Antibody recognition of the acyl-coenzyme A thioesterase THEM4

The target is the acyl-coenzyme A thioesterase THEM4 from Clostridia.

Target sequence: MEFLYDHMGFACGEQNPQGLHLKFETNGEKVWSTFTPKPEHQGYPGLMHGGLITTVMDEVMARCVNLLGFHGVTARMELRFREGIPIGETIKVEASIVNARKTIVDLEANTYLSNGKLAAEAKARFMVIGKIEEDKKFMNSNNGVKN

Starting antibody Fv, numbered sequentially along each chain: VH: QVQLQQSGADLVRPGASVKLSCTASGFPNNNFFLHWVKQRPEQGLEWIGRIHLSIGVTKYAPKFQDKATLTADTSSNTAYLQLSSLTSEDTAVYYCGRLGEKDSWGQGTTLTVSS VL: DIVMTQSQKLMSTSVGDRVSITCKASQIVTRSLAWYQQKPGQSPKPLIYLASTRHTGVPDRFTGSGSGTDFTLTINNVQSDDLADYFCLQSLRLPSTFGAGTKLELK

Folding the sequences together gives this model.
Amino acid sequence: MEFLYDHMGFACGEQNPQGLHLKFETNGEKVWSTFTPKPEHQGYPGLMHGGLITTVMDEVMARCVNLLGFHGVTARMELRFREGIPIGETIKVEASIVNARKTIVDLEANTYLSNGKLAAEAKARFMVIGKIEEDKKFMNSNNGVKN
Amino acid sequence: QVQLQQSGADLVRPGASVKLSCTASGFPNNNFFLHWVKQRPEQGLEWIGRIHLSIGVTKYAPKFQDKATLTADTSSNTAYLQLSSLTSEDTAVYYCGRLGEKDSWGQGTTLTVSS
Amino acid sequence: DIVMTQSQKLMSTSVGDRVSITCKASQIVTRSLAWYQQKPGQSPKPLIYLASTRHTGVPDRFTGSGSGTDFTLTINNVQSDDLADYFCLQSLRLPSTFGAGTKLELK
Repeated sequence: MEFLYDHMGFACGEQNPQGLHLKFETNGEKVWSTFTPKPEHQGYPGLMHGGLITTVMDEVMARCVNLLGFHGVTARMELRFREGIPIGETIKVEASIVNARKTIVDLEANTYLSNGKLAAEAKARFMVIGKIEEDKKFMNSNNGVKN
Repeated sequence: QVQLQQSGADLVRPGASVKLSCTASGFPNNNFFLHWVKQRPEQGLEWIGRIHLSIGVTKYAPKFQDKATLTADTSSNTAYLQLSSLTSEDTAVYYCGRLGEKDSWGQGTTLTVSS
Repeated sequence: DIVMTQSQKLMSTSVGDRVSITCKASQIVTRSLAWYQQKPGQSPKPLIYLASTRHTGVPDRFTGSGSGTDFTLTINNVQSDDLADYFCLQSLRLPSTFGAGTKLELK
């Protein structure tokens, strides 16, 4: 499965020195990523910043849109934070498509602690803005994207 | 009881086209990809492509790009595999399937291409 | 294309034995690997997904292991009903690709 990576993107860009450098896996219906927050990712001392939890979940859901051959932008997102995520804790984030139409994709995501406990959950609506091949050509002409 | 029901066996002449069907029933929704797979005894299993049952987006293996056309009818939850310019190499059993966690396969459709 | 290699085409075994069927990917496929059982005249039956997770209803004598490029399906306490072809499938990169299969027969 081909995921759209932006080279300077904060969440998955490999060239962004401040980035999270997320990598994604899939079985064709769900997308996963793992992440281990470092001290510079904390909000309250010792805990991963809620905004960064949001960023990671949003990005994994965006990669689910890629499963359809599209990319899109987040139009709406609702999150519930259930547990604090300690710095150093490896989390697993998974997302899947709830409903898809040609211009709108509804998604859900969950973040789990290493012991399997649910730390956060999200629901989102993305607006489709293009097909990956068309946007990959556009992004390649600007900055180039490696796979 | 989820089920993928495929159309019956077909015998066709070289050069013709054929349209095989796969109807999904018992699934809670149609928000998933339906895959098509070709099986020949000496060649094994080959992935042809996939189609999203709800929105119809497709992807093909390069080997099948000019041989196969995938379509879907969302009102009947039926996917179709059209094979064109048939030759003896197209004689095979064709499966439709949902892959991954909720893996499910149809019973297969035997296609025989014979002069 | 990612080539999936099952080096053994045919394995002969006895009831009660332990059998290991291997599958090697030409590129890293992470844990995006499935195992199937197929008996003559039947469609494939799913056994394992995500390298090691048994599908519902699959006996626990079937276990999957591995990640990356090297994967194994282990059948403990082989039964006569386990006579079939076994093949792997990677689904990380399109086109999804199958191993050529390993036929298991009883002596």

All structures and outcomes here are computed rather than measured, with each effect judged by comparing predicted interfaces.

The first candidate changes L to Y at light position 92, in CDR-L3, and predicted binding is about the same. Neither this candidate nor the starting antibody is placed reliably on the target, so no contact can be assigned to either side chain. The starting design remains the parent sequence.

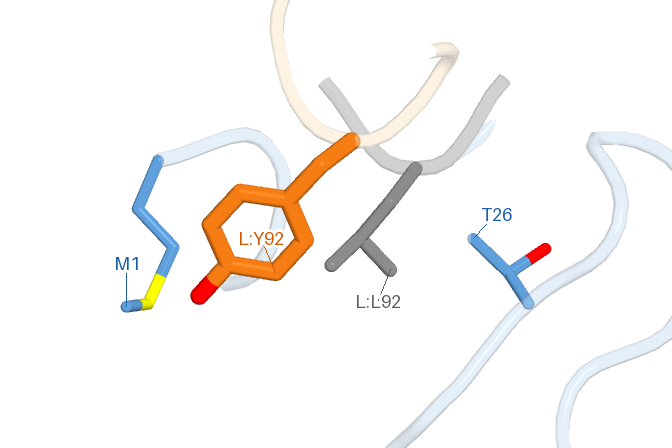
Light L to Y at position 92, with the old side chain in gray, the new one in orange, and target M1 and T26 in blue. Throughout, dashed lines are the polar contacts of just the one model drawn; the text follows the consensus of the predictions, so the two can differ.

Substituting R to F at heavy position 50, in CDR-H2, gives a poorer predicted binder. A charged hydrogen-bond donor gives way to a nonpolar ring, but with the binding mode still uncertain, contacts cannot explain the decline. Arginine stays.

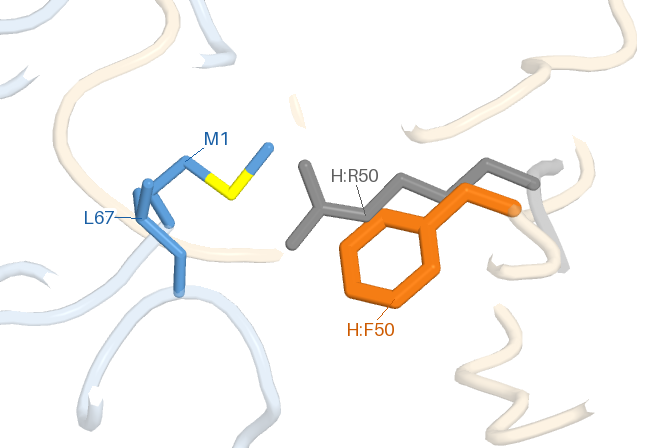
Heavy R to F at position 50, with target M1 and L67.

With G to S at heavy position 100, in CDR-H3, predicted binding is much stronger. The antibody now takes up a well-defined position, in which the serine lies against target E29 and forms a hydrogen bond with it. A hydroxyl suits a carboxylate partner, and replacing glycine may also stiffen the loop; either could contribute. This candidate becomes the parent sequence.

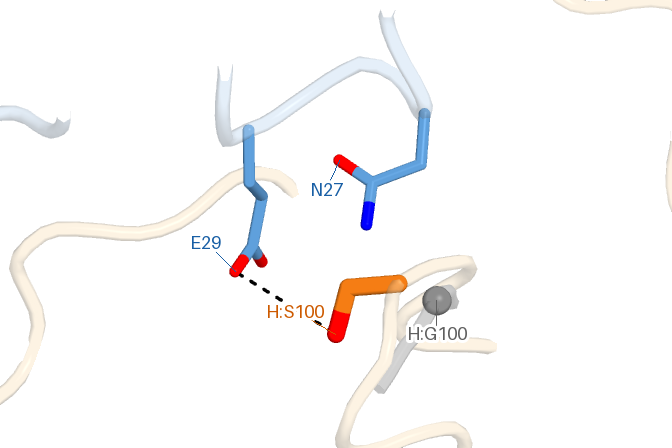
Heavy G to S at position 100, with target N27 and E29.

Changing R to G at light position 93, in CDR-L3, leaves predicted affinity essentially unchanged. Arginine only grazes target M1, and glycine does the same, which suggests that the long, charged side chain adds little here. The parent sequence is retained.

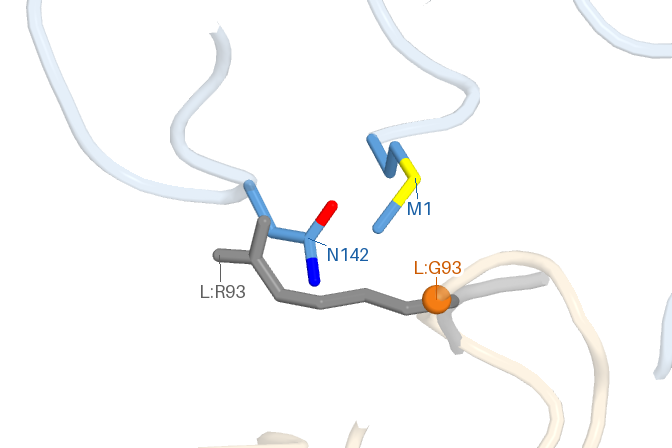
Light R to G at position 93, with target M1 and N142.

A candidate combining V to D at heavy position 57 with L to P at heavy position 99 is predicted to bind far more weakly. In the parent sequence, heavy V57 in CDR-H2 rests on target L68 and F70, while heavy L99 in CDR-H3 brushes target N27. The candidate has no dependable placement. A carboxylate would be poorly suited to that hydrophobic patch, and proline could distort CDR-H3, but their effects cannot be separated. Neither is kept.

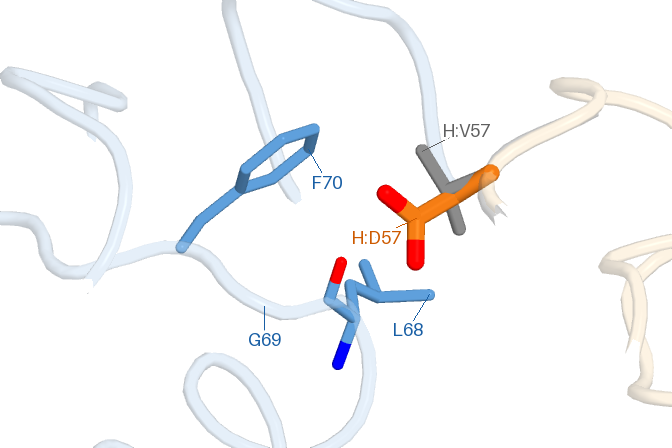
Heavy V to D at position 57, overlaid on the parent's pose, with target L68, G69 and F70.

Pairing E to D at heavy position 101 with L to Q at light position 94 yields a comparable predicted binder. The shorter aspartate keeps the salt bridge to target K30 and remains near the like-charged target E29, but loses a hydrogen bond to target N27. The glutamine gives up the leucine's faint contact with target E2. Those lost contacts appear dispensable, unless opposing effects cancel. The parent sequence stands.

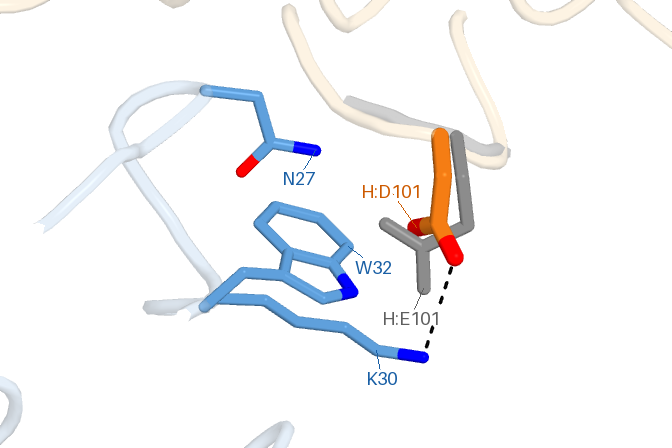
Heavy E to D at position 101, with target N27, K30 and W32.

When K to N at heavy position 59 accompanies T to S at light position 30, predicted affinity decreases sharply. Heavy K59 in CDR-H2 has no consistent target contact, and light T30 in CDR-L1 only skims target F24 and E25, yet the candidate loses its defined binding mode. The contacts do not account for so large an effect, and both substitutions are dropped.

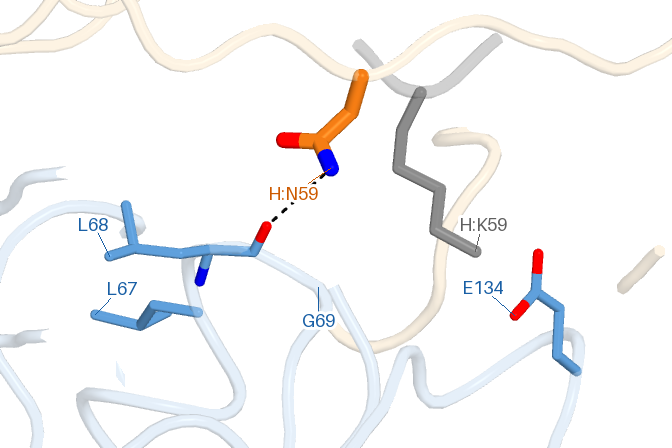
Heavy K to N at position 59, with target L67, L68, G69 and E134.

The substitution S to V at light position 91, in CDR-L3, makes a better predicted binder. Valine sits against target N27, as serine does. Elsewhere, light S32 gains contact with target T26, while heavy V57 loses contact with target L68. The bulkier, branched side chain may seat the light chain more snugly on this target loop. Valine enters the parent sequence.

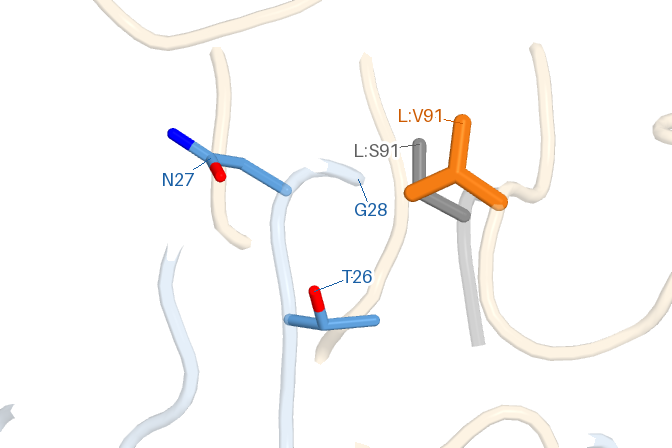
Light S to V at position 91, with target T26, N27 and G28.

With R to G at light position 31, in CDR-L1, predicted binding is weaker. Arginine lies along target E25 and forms a salt bridge with it, whereas glycine hardly reaches it. Other contacts rearrange, including the loss of packing between light S32 and target T26 and between light L92 and target F3. The salt bridge seems worth more than any repulsion from nearby target K92, and arginine is retained.

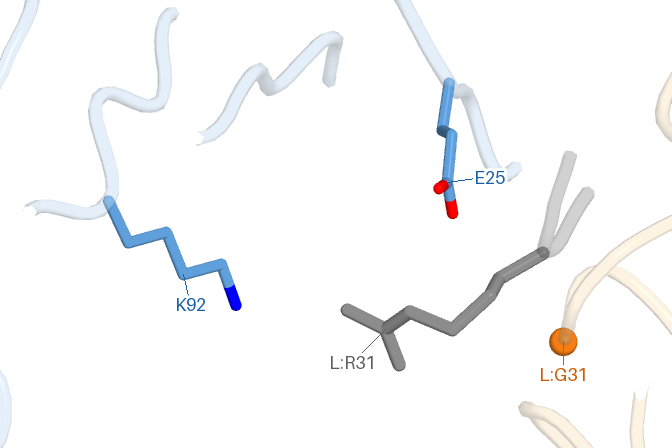
Light R to G at position 31, with target E25 and K92.

The candidate carrying I to W at heavy position 55, in CDR-H2, is predicted to bind more weakly. Isoleucine contacts target L68, F70, A100 and R101. Tryptophan keeps these, reaches target K102 and V128, and adds a hydrogen bond to the backbone of target R101. The contacts alone do not explain the loss, though accommodating so large a ring may carry a cost in strain. Isoleucine stays.

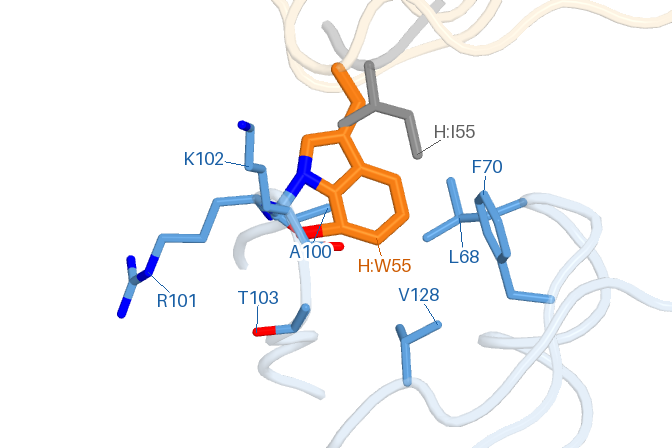
Heavy I to W at position 55, with target L68, F70, A100, R101, K102 and V128.

Combining H to F at heavy position 52 with R to G at light position 93 increases predicted affinity greatly. In CDR-H2, histidine meets only target L68, whereas phenylalanine spans target L68, I97 and A100, an aliphatic surface well suited to a nonpolar ring. The glycine loosens a contact with target M1. Heavy N31 now meets target V98 and heavy V57 regains target L68, while heavy I55 leaves target L68 and F70 and heavy S100 loses its hydrogen bond to target E29. Because the light substitution alone makes little difference in an earlier parent sequence, phenylalanine is the likelier source of the gain. Both are carried forward.

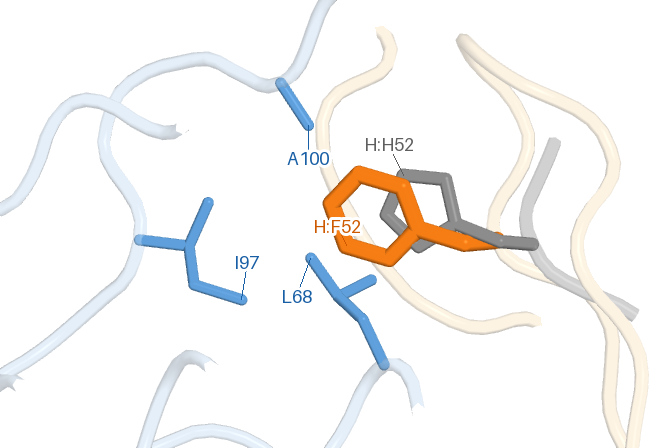
Heavy H to F at position 52, with target L68, I97 and A100.

Together, S to L at light position 32 and L to I at light position 94 produce a much poorer predicted binder. Light L32, in CDR-L1, still touches target T26 but cannot reproduce the serine's hydrogen bond to its backbone. Light I94 trades contact with target E2 for a glancing approach to target M1, and light R31 loses its packing with target E25. The missing hydrogen bond is a plausible contributor, although the pairing leaves the cause open. Neither substitution is adopted.

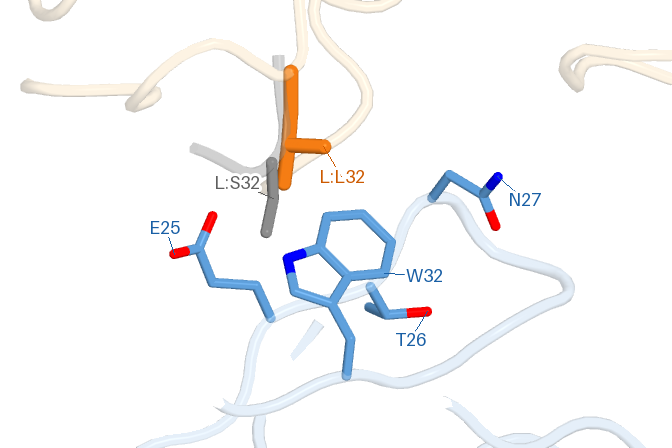
Light S to L at position 32, with target E25, T26, N27 and W32.

For N to K at heavy position 31 with R to Q at light position 31, predicted binding is far weaker. Heavy N31, in CDR-H1, forms hydrogen bonds to target N99 and to the backbone of target V98 and A100; lysine merely leans on target N99. The light-chain glutamine stays against target E25 but lacks the charge for a salt bridge. Each substitution removes specific polar interactions, so both may share in the loss. The parent sequence is unchanged.

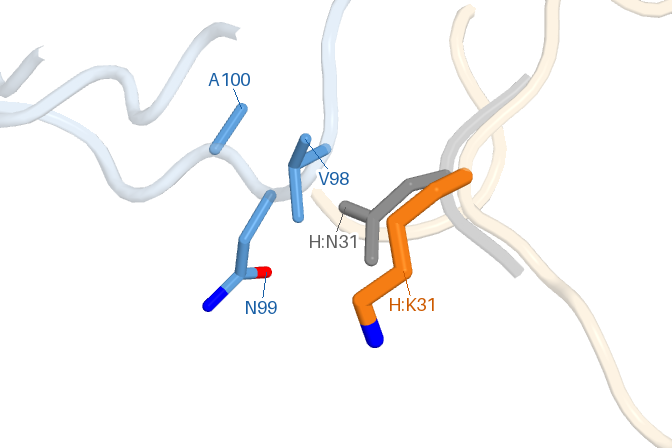
Heavy N to K at position 31, with target V98, N99 and A100.

On changing S to G at light position 32, predicted affinity decreases. The hydrogen bond to the target T26 backbone disappears, leaving only marginal contact, and light L50 draws away from target E25 and T26. Glycine and leucine differ widely in size but both lack a hydroxyl, which suggests that this hydrogen bond is what favors serine. Serine is kept.

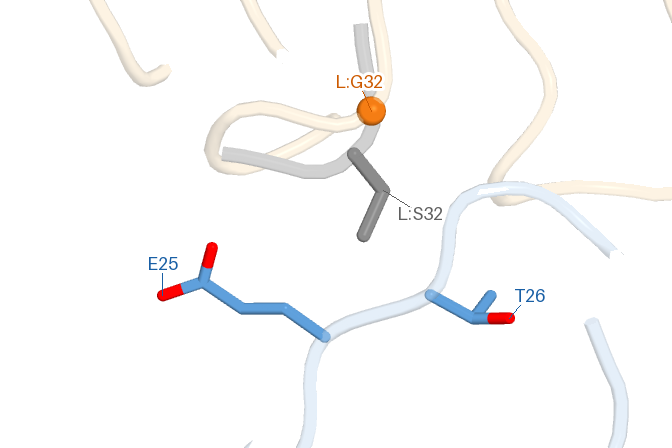
Light S to G at position 32, with target E25 and T26.

A candidate with L to E at heavy position 99 and V to A at light position 91 is predicted to bind much more weakly. Heavy L99 only skirts target N27, G28 and E29, whereas glutamate settles against target N27. Light V91 contacts target T26 and N27, but alanine retains only the latter. Packing is also lost between heavy S100 and target E29, heavy E101 and target K30, and light S32 and target T26. Added negative charge near target E29, reduced bulk on the light chain, or both may loosen the hold on this loop. Both substitutions are discarded.

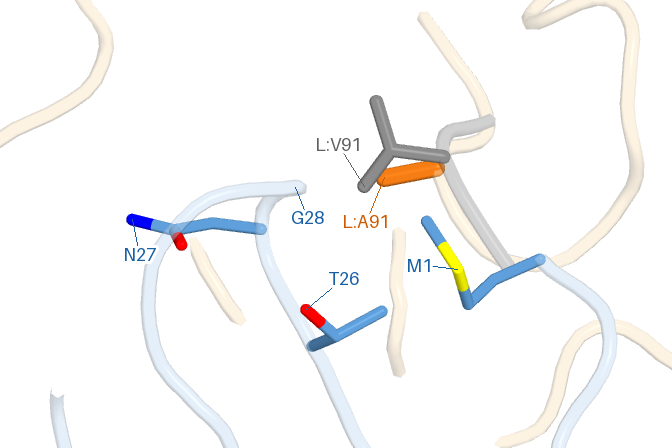
Light V to A at position 91, with target M1, T26, N27 and G28.

After the substitution L to F at light position 94, predicted binding holds roughly level. Phenylalanine rests against target E2 just as leucine does, while light V91 gains contact with target G28 and heavy V57 loses target L68. The ring finds no new partner, consistent with a tolerant site beside the target's N terminus. Leucine remains.

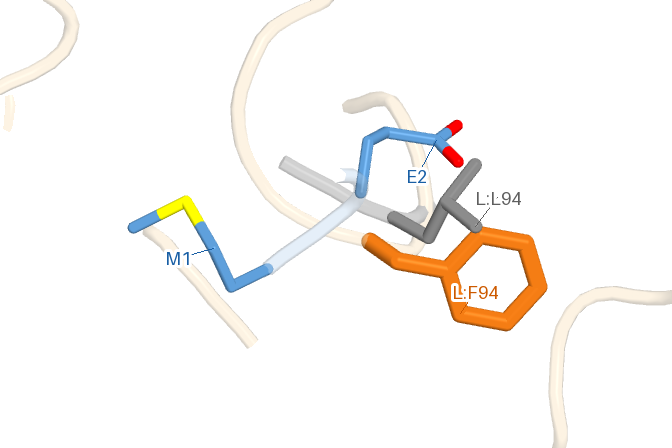
Light L to F at position 94, with target M1 and E2.

Changing F to I at heavy position 52 gives a far poorer predicted binder. Isoleucine keeps target L68 but loses target I97 and A100. Heavy F33 picks up target E29 and I97, while heavy N31 loses its hydrogen bonds to target N99 and the target A100 backbone. Taken with the histidine result, this suggests that the site needs both the reach and the nonpolar face of a phenyl ring. Phenylalanine stays.

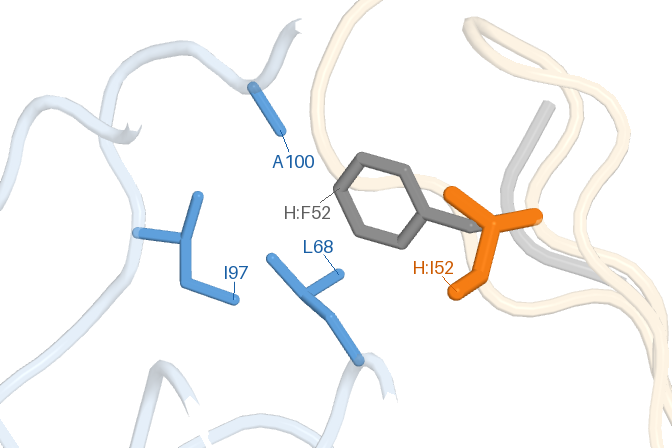
Heavy F to I at position 52, with target L68, I97 and A100.

The best design overall carries H to F at heavy position 52, G to S at heavy position 100, S to V at light position 91 and R to G at light position 93. It is predicted to bind far more tightly than the starting antibody, through a confidently modelled interface.

Final sequence: VH: QVQLQQSGADLVRPGASVKLSCTASGFPNNNFFLHWVKQRPEQGLEWIGRIFLSIGVTKYAPKFQDKATLTADTSSNTAYLQLSSLTSEDTAVYYCGRLSEKDSWGQGTTLTVSS VL: DIVMTQSQKLMSTSVGDRVSITCKASQIVTRSLAWYQQKPGQSPKPLIYLASTRHTGVPDRFTGSGSGTDFTLTINNVQSDDLADYFCLQVLGLPSTFGAGTKLELK

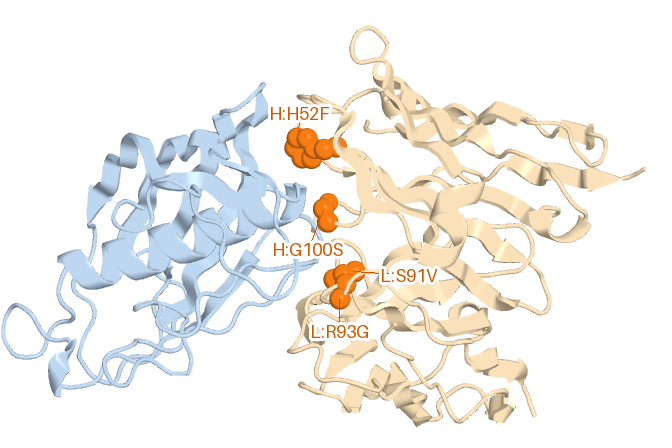
The whole final complex, with the target in pale blue, the antibody in pale orange and side chains that differ from the start as orange spheres.

The predictions favor a binder that holds two kinds of surface on this target. The hydrophobic patch around target L68, F70, I97 and A100 is best served by phenylalanine at heavy 52, with aliphatic side chains at heavy 55 and 57. At its rim, asparagine at heavy 31 forms hydrogen bonds along target V98 to A100, and arginine at heavy 50 forms one to the target L67 backbone. The polar loop from target E25 to K30 favors arginine at light 31 opposite target E25, an acidic residue at heavy 101 opposite target K30, small hydroxyl-bearing serines at light 32 and heavy 100, and a branched valine at light 91. Light 93 and 94 appear more permissive.

The predictions disfavor tryptophan at heavy 55 despite its extra contacts, isoleucine at heavy 52, phenylalanine at heavy 50, and removal of the polar side chains at light 31 and 32. On the less certain evidence of paired substitutions, they also argue against lysine at heavy 31, acidic residues at heavy 57 or 99, proline at heavy 99, and combining asparagine at heavy 59 with serine at light 30.